# Minibinder design review: phosphonate ABC transporter ATP-binding protein

This site on a bacterial phosphonate ABC transporter ATP-binding protein posed a mixed chemical problem. Exposed hydrophobic side chains lay among arginines, so a binder had to cover nonpolar surface while leaving the neighboring charges paired or solvated. Every structure and binding outcome here was computed rather than measured.

Target sequence: MRVAAAKGKGEPAALEAEGLWKRFGERQVLRGASLEVAAGEFVALLGPSGAGKSTLFRCLTRLEEPDKGTIRIAGHPFHDLYGRRLADARRSVGVVFQQFNLVRRLSALDNVLAGRLATTPFWRVALRRFTEEDRERAALALDRVGLLPQAHQRADTLSGGQQQRVAIARAIAQGSRVLLADEPVASLDPANARRVLGLMRELGRETGLAVLCTLHQPDLAHEFGDRILRMEGGRVVPDRSGADFGVAAPVGFLGEPDYEPGGEPEDACEEGGRGSGRVLALKGARPLLR

Starting 92-residue binder: MEIEELIEKLKKIFKENPDNMLLLNNYFSVKRIKKSGVKSEESKELQEKLYKILNEKKPDDYTMDDLFELAKIQDKFVDIVDKAVEEAEESN

A model of the two together, with the target as the first chain:
Amino acid sequence: MRVAAAKGKGEPAALEAEGLWKRFGERQVLRGASLEVAAGEFVALLGPSGAGKSTLFRCLTRLEEPDKGTIRIAGHPFHDLYGRRLADARRSVGVVFQQFNLVRRLSALDNVLAGRLATTPFWRVALRRFTEEDRERAALALDRVGLLPQAHQRADTLSGGQQQRVAIARAIAQGSRVLLADEPVASLDPANARRVLGLMRELGRETGLAVLCTLHQPDLAHEFGDRILRMEGGRVVPDRSGADFGVAAPVGFLGEPDYEPGGEPEDACEEGGRGSGRVLALKGARPLLR
Amino acid sequence: MEIEELIEKLKKIFKENPDNMLLLNNYFSVKRIKKSGVKSEESKELQEKLYKILNEKKPDDYTMDDLFELAKIQDKFVDIVDKAVEEAEESN
């Protein structure tokens, strides 16, 4: 709805990757992967293990450098940036993974505040202070994910679903316009998985946040995705079962299925998320009771 | 310590903490510094400071002071990378 209108008016895609190739030794893992995500659009990316999804995400974050191809964020080149220009462009890219990667001893609010460090002027970093604006934006981000009442709880006392929402709030506080979510709900029970995915979709509609989310569950992709794409043989193709207008590359089913994920961690982040003392927060819960 | 050791340490830590933008930015900057061949004393001091932080504790246990220090290191590395690329372009 809003995504389609923004796309059709000459506005650049929030994320655009074209012709990404990536090889590790003799293994060609990406073979011309292309995709785009419009502002406010939730794009679900399906595909089996080993199809290249993790490598694609590492290239989109530039953890790995693609061998060929281009990446644009909000129409601006990203693939060949360095130094300050790269640091500035990365502020627009939030990342959420299956492992929440919160600083476990810090509060939810402090974890969200850490997202502001990318925009903090050097002299404030040297004085080790956040501005009132930083604190306001962090509190607002926590409120948007329904966790303002838990702002002062240590991250390791939150449930897995709550920890994932803190990670999303951190990306919001950072000022992200694109959220790359790699299996963000793989370790969550179905109810929490739907709450997290629903939150990301709502953020797209409210703020224009563009989301590229990898999923293993086709039913979740159909429930939440505005478009559904699939990784096959190192390429991105439309998922025909979703009847969506994804990247329309003519894609062969290549006979190169074997790829190594490049050491992506698969450890669950359950160390702090299991616990007793879990505070339940419902989507849209009011923070009035603190 | 050698820059390669720092790069491998960062790579391992970042793979376990892939949504930490401070670690990502530092990893990329160190890789660019290695590629550029810059060996300034400032660069070496920053590499040693970063290596020390990475060895003293896991990212899960960072304090806010640790995060500010990583941000400070990131900002200085960004400037070093920009200067190194600028000098290479002038030489071409």

## 1. A71E+E89I

One would expect A71E+E89I to bind more weakly than the starting design. Binder A71, on helix 4, had rested against target V125, while E89 only grazed target Y82. The variant could not be placed reliably on the target. A carboxylate beside valine was a plausible cause, although neither substitution was tested alone.

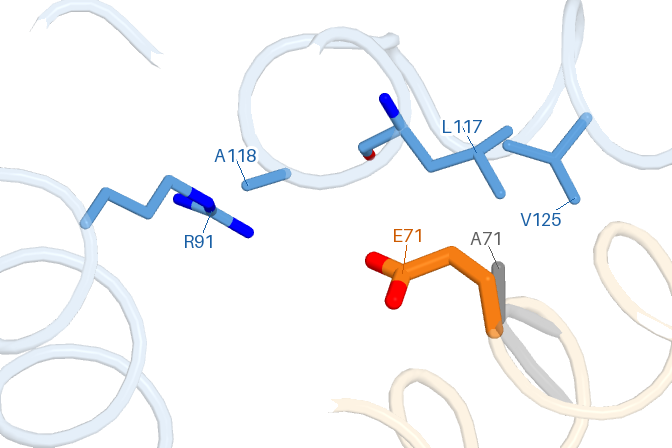
A71E near target L117, A118 and V125, with the old side chain gray, the new one orange and target residues blue. These views use one predicted model apiece and draw its polar contacts as dashes; the discussion ignores those that don't recur across predictions.

## 2. F68D

The predicted effect of F68D on binding was strongly detrimental. This helix 4 phenylalanine had nestled among target L117, V125, R128, R129 and F130, and with aspartate no dependable binding arrangement emerged. Despite the arginines, the patch apparently needed a large nonpolar partner.

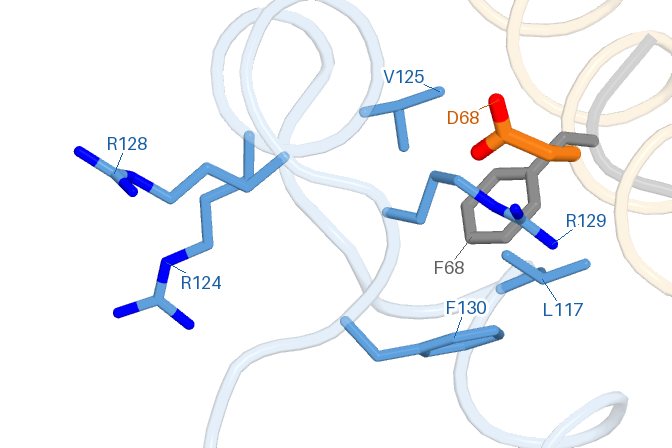
F68D among target L117, V125, R128, R129 and F130.

## 3. D19E

The computed verdict on D19E was essentially unchanged binding, and it was not kept. In the loop after binder helix 1, glutamate preserved the salt bridge to target R170, but lost the hydrogen bond to target N101 and touched V96 instead of F97. Retaining the charge may have been enough.

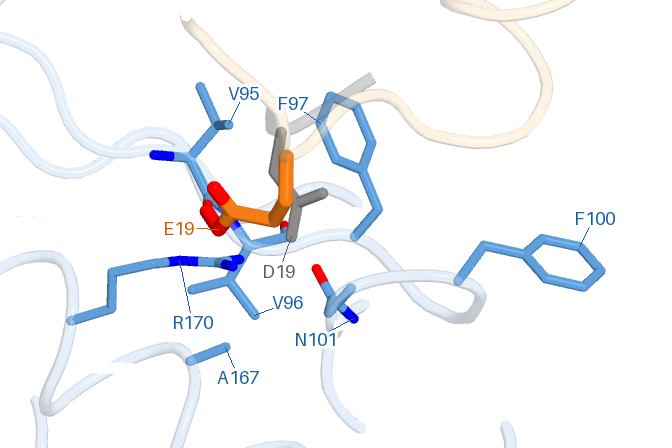
D19E near target V95, V96, F97, N101 and R170.

## 4. D60Q

Introducing D60Q gave tighter predicted binding and a new running best. This binder loop position kept its backbone hydrogen bond with target R104 and added a hydrogen bond to target N101. Glutamine is longer than aspartate and can both donate and accept hydrogen bonds, which probably helped it engage the asparagine.

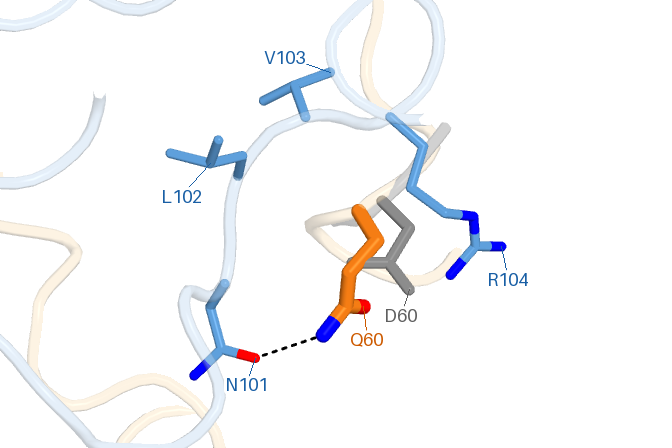
D60Q beside target N101, L102, V103 and R104.

## 5. L67V

With L67V, the binder was predicted to bind far less readily. Leucine on helix 4 had brushed target V103, L106, A114 and L117. Valine no longer reached V103, and binder L22 lost contact with target L117. These light contacts hardly explained so large an effect; leucine may also have supported the binder's own core.

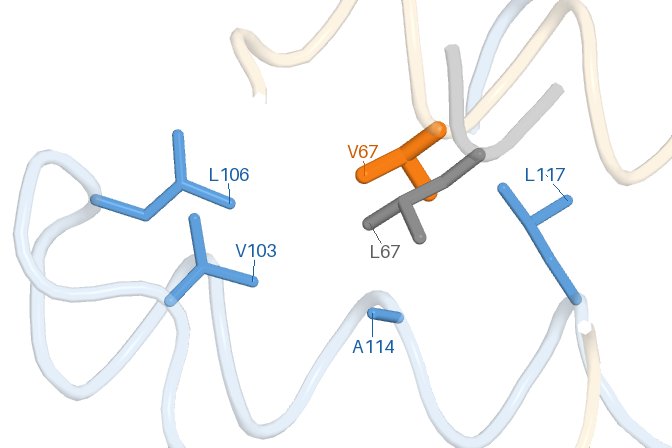
L67V near target V103, L106, A114 and L117.

## 6. R32A+V78L

R32A+V78L was expected to bind more tightly, and both substitutions were carried forward. On helix 2, A32 gave up the arginine's contact with target Y82. On helix 4, L78 lay against target G83 and R84 as valine had. Elsewhere, binder K15 gained a salt bridge to target E64. Leucine may have covered its patch more fully, but the credit could not be assigned.

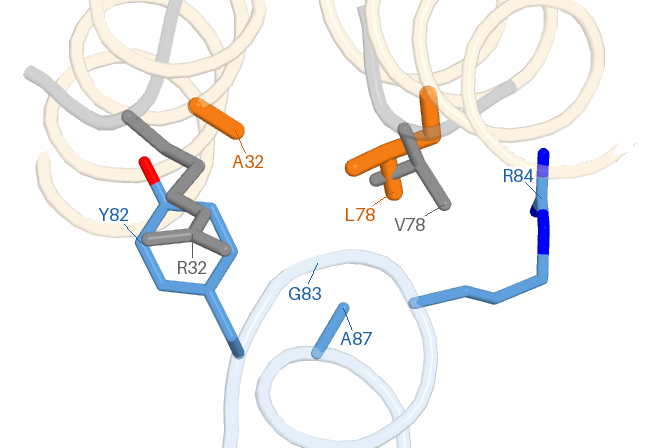
R32A+V78L with target Y82, G83, R84 and A87.

## 7. Y27L+K31R

The modelled effect of Y27L+K31R, both on helix 2, was detrimental. Tyrosine had leaned on target L63, which leucine scarcely reached. R31 exchanged the lysine's salt bridge with target E65 for a hydrogen bond to the L63 backbone. Either thinner packing or the lost charge pair could have been responsible.

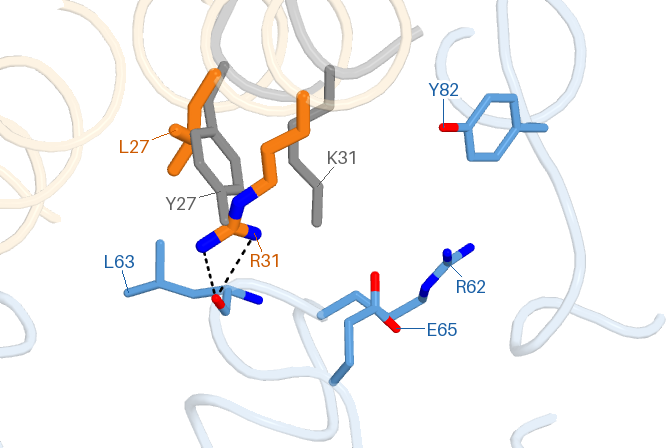
Y27L+K31R near target R62, L63, E65 and Y82.

## 8. K35R+A71F

For K35R+A71F, the verdict was much weaker predicted binding. Binder position 35, on helix 2, stayed against target Y82, while F71 touched target L117 as well as V125. The added contact did not rescue the design, perhaps because the ring crowded a space suited to alanine, though its effect was not isolated.

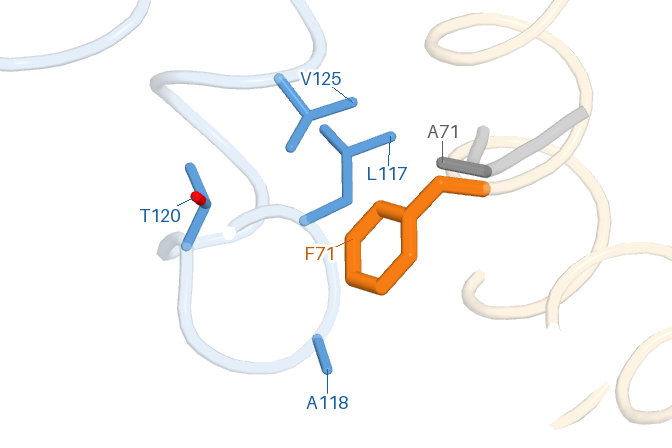
A71F near target L117, A118, T120 and V125.

## 9. F28M+E69R

Introducing F28M+E69R left predicted binding about level, and the running best stood. On helix 2, M28 retained the phenylalanine's contact with target R62, but not L86 or R90. On helix 4, R69 lost the glutamate's salt bridge to target R128. Neither original side chain seemed essential, unless opposing effects cancelled.

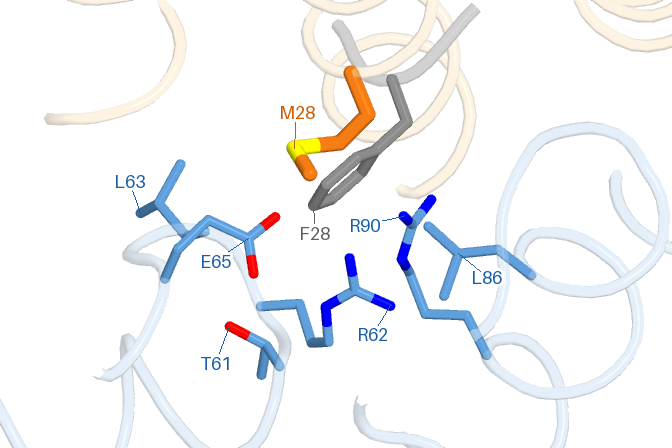
F28M near target R62, L63, L86 and R90.

## 10. D19H+L78D

Carrying D19H+L78D, the binder was predicted to bind less readily. H19 formed a hydrogen bond to the backbone of target F100, but the salt bridge to R170 disappeared. D78 remained against target G83 and R84, putting charge where a hydrophobic group had been. Both changes were plausible costs.

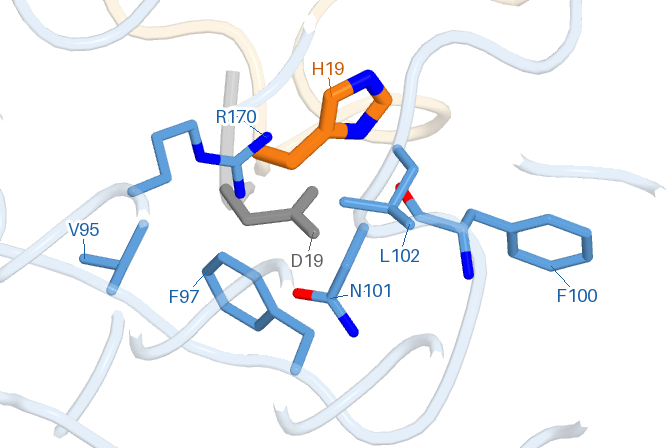
D19H near target F97, F100, N101 and R170.

## 11. K11M+D19L+D82L

One would expect K11M+D19L+D82L to bind far more weakly than the running best. Each substitution removed a salt bridge: K11 on helix 1 had paired with target E64, D19 with target R170, and D82 on helix 4 with target R84. The nonpolar replacements made glancing contact at most, so little appeared to offset those losses.

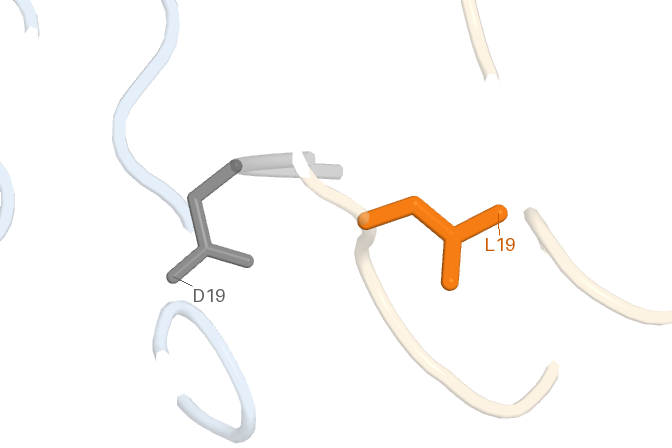
D19L with the old binder laid onto the new pose, and no target residue close enough to be drawn.

## 12. Q60D+F68E

The computed effect of Q60D+F68E was severely detrimental. Binder D60 lacked the glutamine's hydrogen bonds to target N101 and R104, and E68 merely skimmed target L117, R128 and F130. Given designs 2 and 4, both probably contributed, with an acid again a poor replacement for the ring.

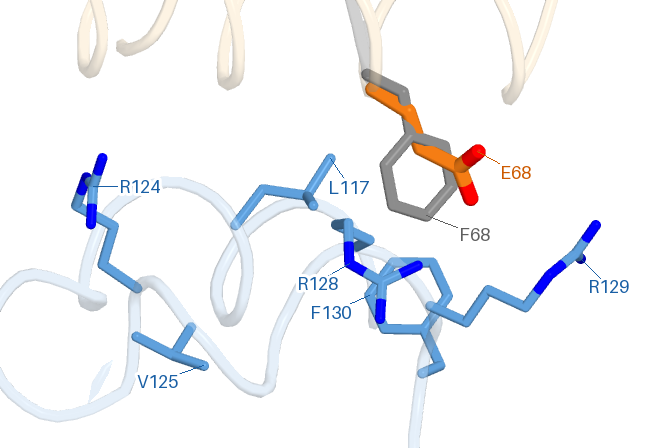
F68E among target L117, V125, R128, R129 and F130.

## 13. L22I+Y27F

The verdict on L22I+Y27F was worse predicted binding. These helix 2 positions still touched target L117 and L63, respectively, so their own contacts did not explain the result. Altered branching or the missing hydroxyl may have shifted the fit.

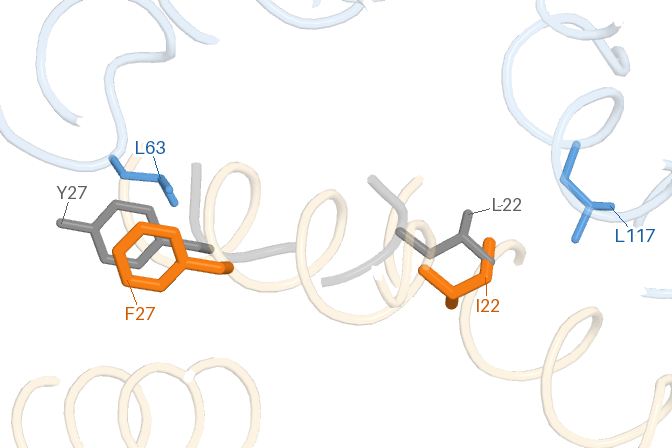
L22I+Y27F with target L63 and L117.

## 14. K11R+P18Y

Introducing K11R+P18Y produced roughly steady predicted binding, and neither substitution was adopted. Binder R11 gave up the lysine's contacts with target L63 and E64, while loop residue Y18 met target F100 where proline had met F97. Both positions appeared tolerant, although compensation remained possible.

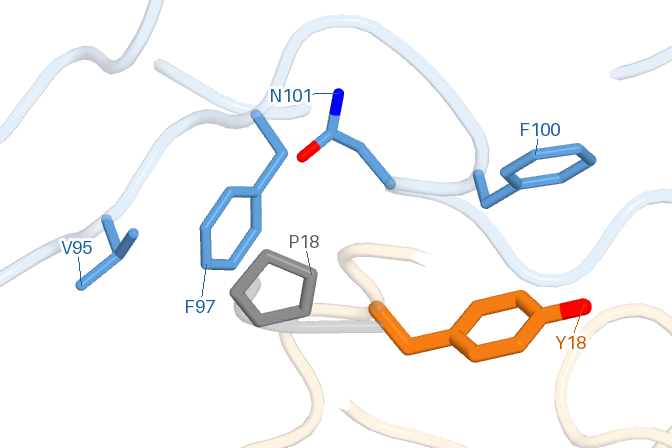
P18Y near target V95, F97, F100 and N101.

## 15. D65L

With D65L, the binder was expected to bind much less readily. The helix 4 aspartate had held target R128 through a salt bridge and a backbone hydrogen bond, whereas leucine found no lasting partner. This single substitution suggested that the pairing anchored that end of the helix.

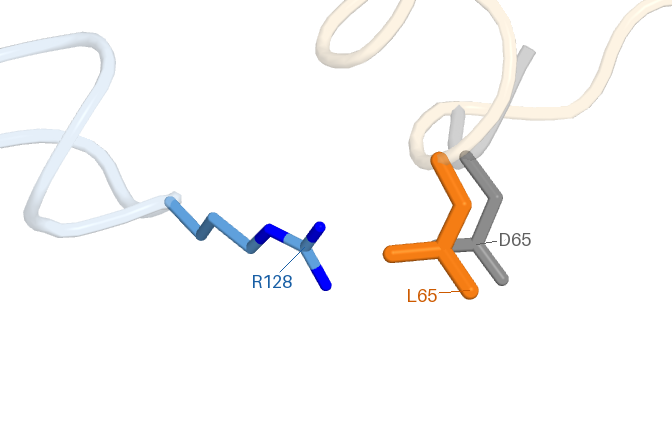
D65L beside target R128.

## 16. F28S

F28S was expected to bind more tightly and became the running best. Serine replaced the ring's packing against target R62, L86 and R90 with a hydrogen bond to R90. Nearby, binder L24 gained contact with target L63, and binder N25 with target A87. A small polar group may have suited the arginines and let helix 2 settle closer.

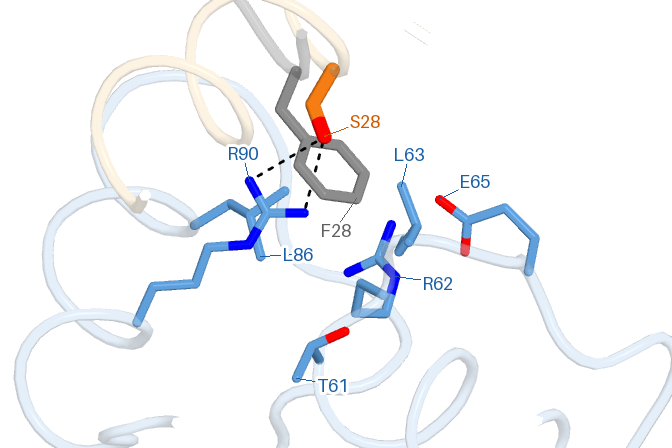
F28S near target R62, L63, L86 and R90.

## 17. F14L+L24M+M64A

The predicted effect of F14L+L24M+M64A was favorable, and all three were kept. L14, on helix 1, maintained contact with target L63. M24, on helix 2, still touched target L63 and R90 and added a backbone hydrogen bond to R90. A64, on helix 4, lost the methionine's contacts with target D110 and F130, only grazing L106 and R128. The new hydrogen bond may have helped, but no substitution was isolated.

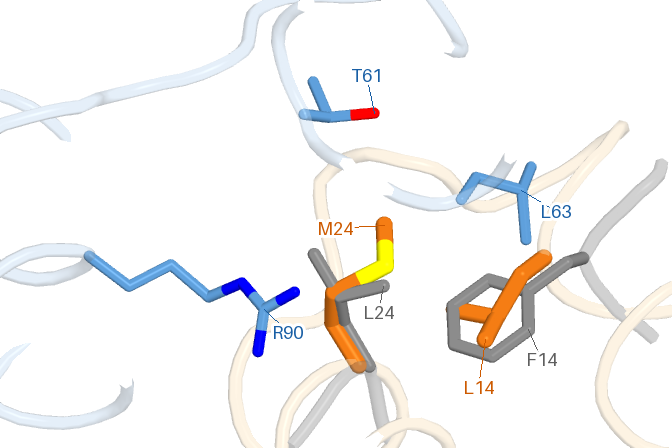
F14L+L24M near target T61, L63 and R90.

## The overall best and what the target wants

Design 17 was the overall best, with far better predicted binding than the start. It carried F14L+L24M+F28S+R32A+D60Q+M64A+V78L.

Final sequence: MEIEELIEKLKKILKENPDNMLLMNNYSSVKAIKKSGVKSEESKELQEKLYKILNEKKPQDYTADDLFELAKIQDKFLDIVDKAVEEAEESN

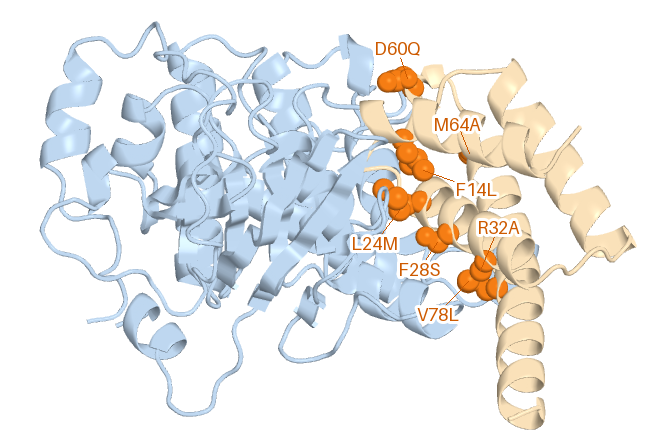
The final complex, with the target pale blue, the binder pale orange and side chains that differ from the start as orange spheres.

The predictions most clearly favored keeping three residues on binder helix 4: aromatic F68 against target L117, V125 and F130, the full length of L67 beside it, and acidic D65 opposite target R128. They also favored glutamine at binder position 60 for target N101, and a small polar serine at position 28 for target R90. At binder position 19, either acid served to pair with target R170.

Evidence from combined substitutions was less certain, but favored a small residue at binder position 71, leucine at 78 against target G83 and R84, and tyrosine at 27 against target L63. The predictions argued against placing acids at hydrophobic contacts, shortening binder L67, or removing the carboxylates that faced target R128 and R170.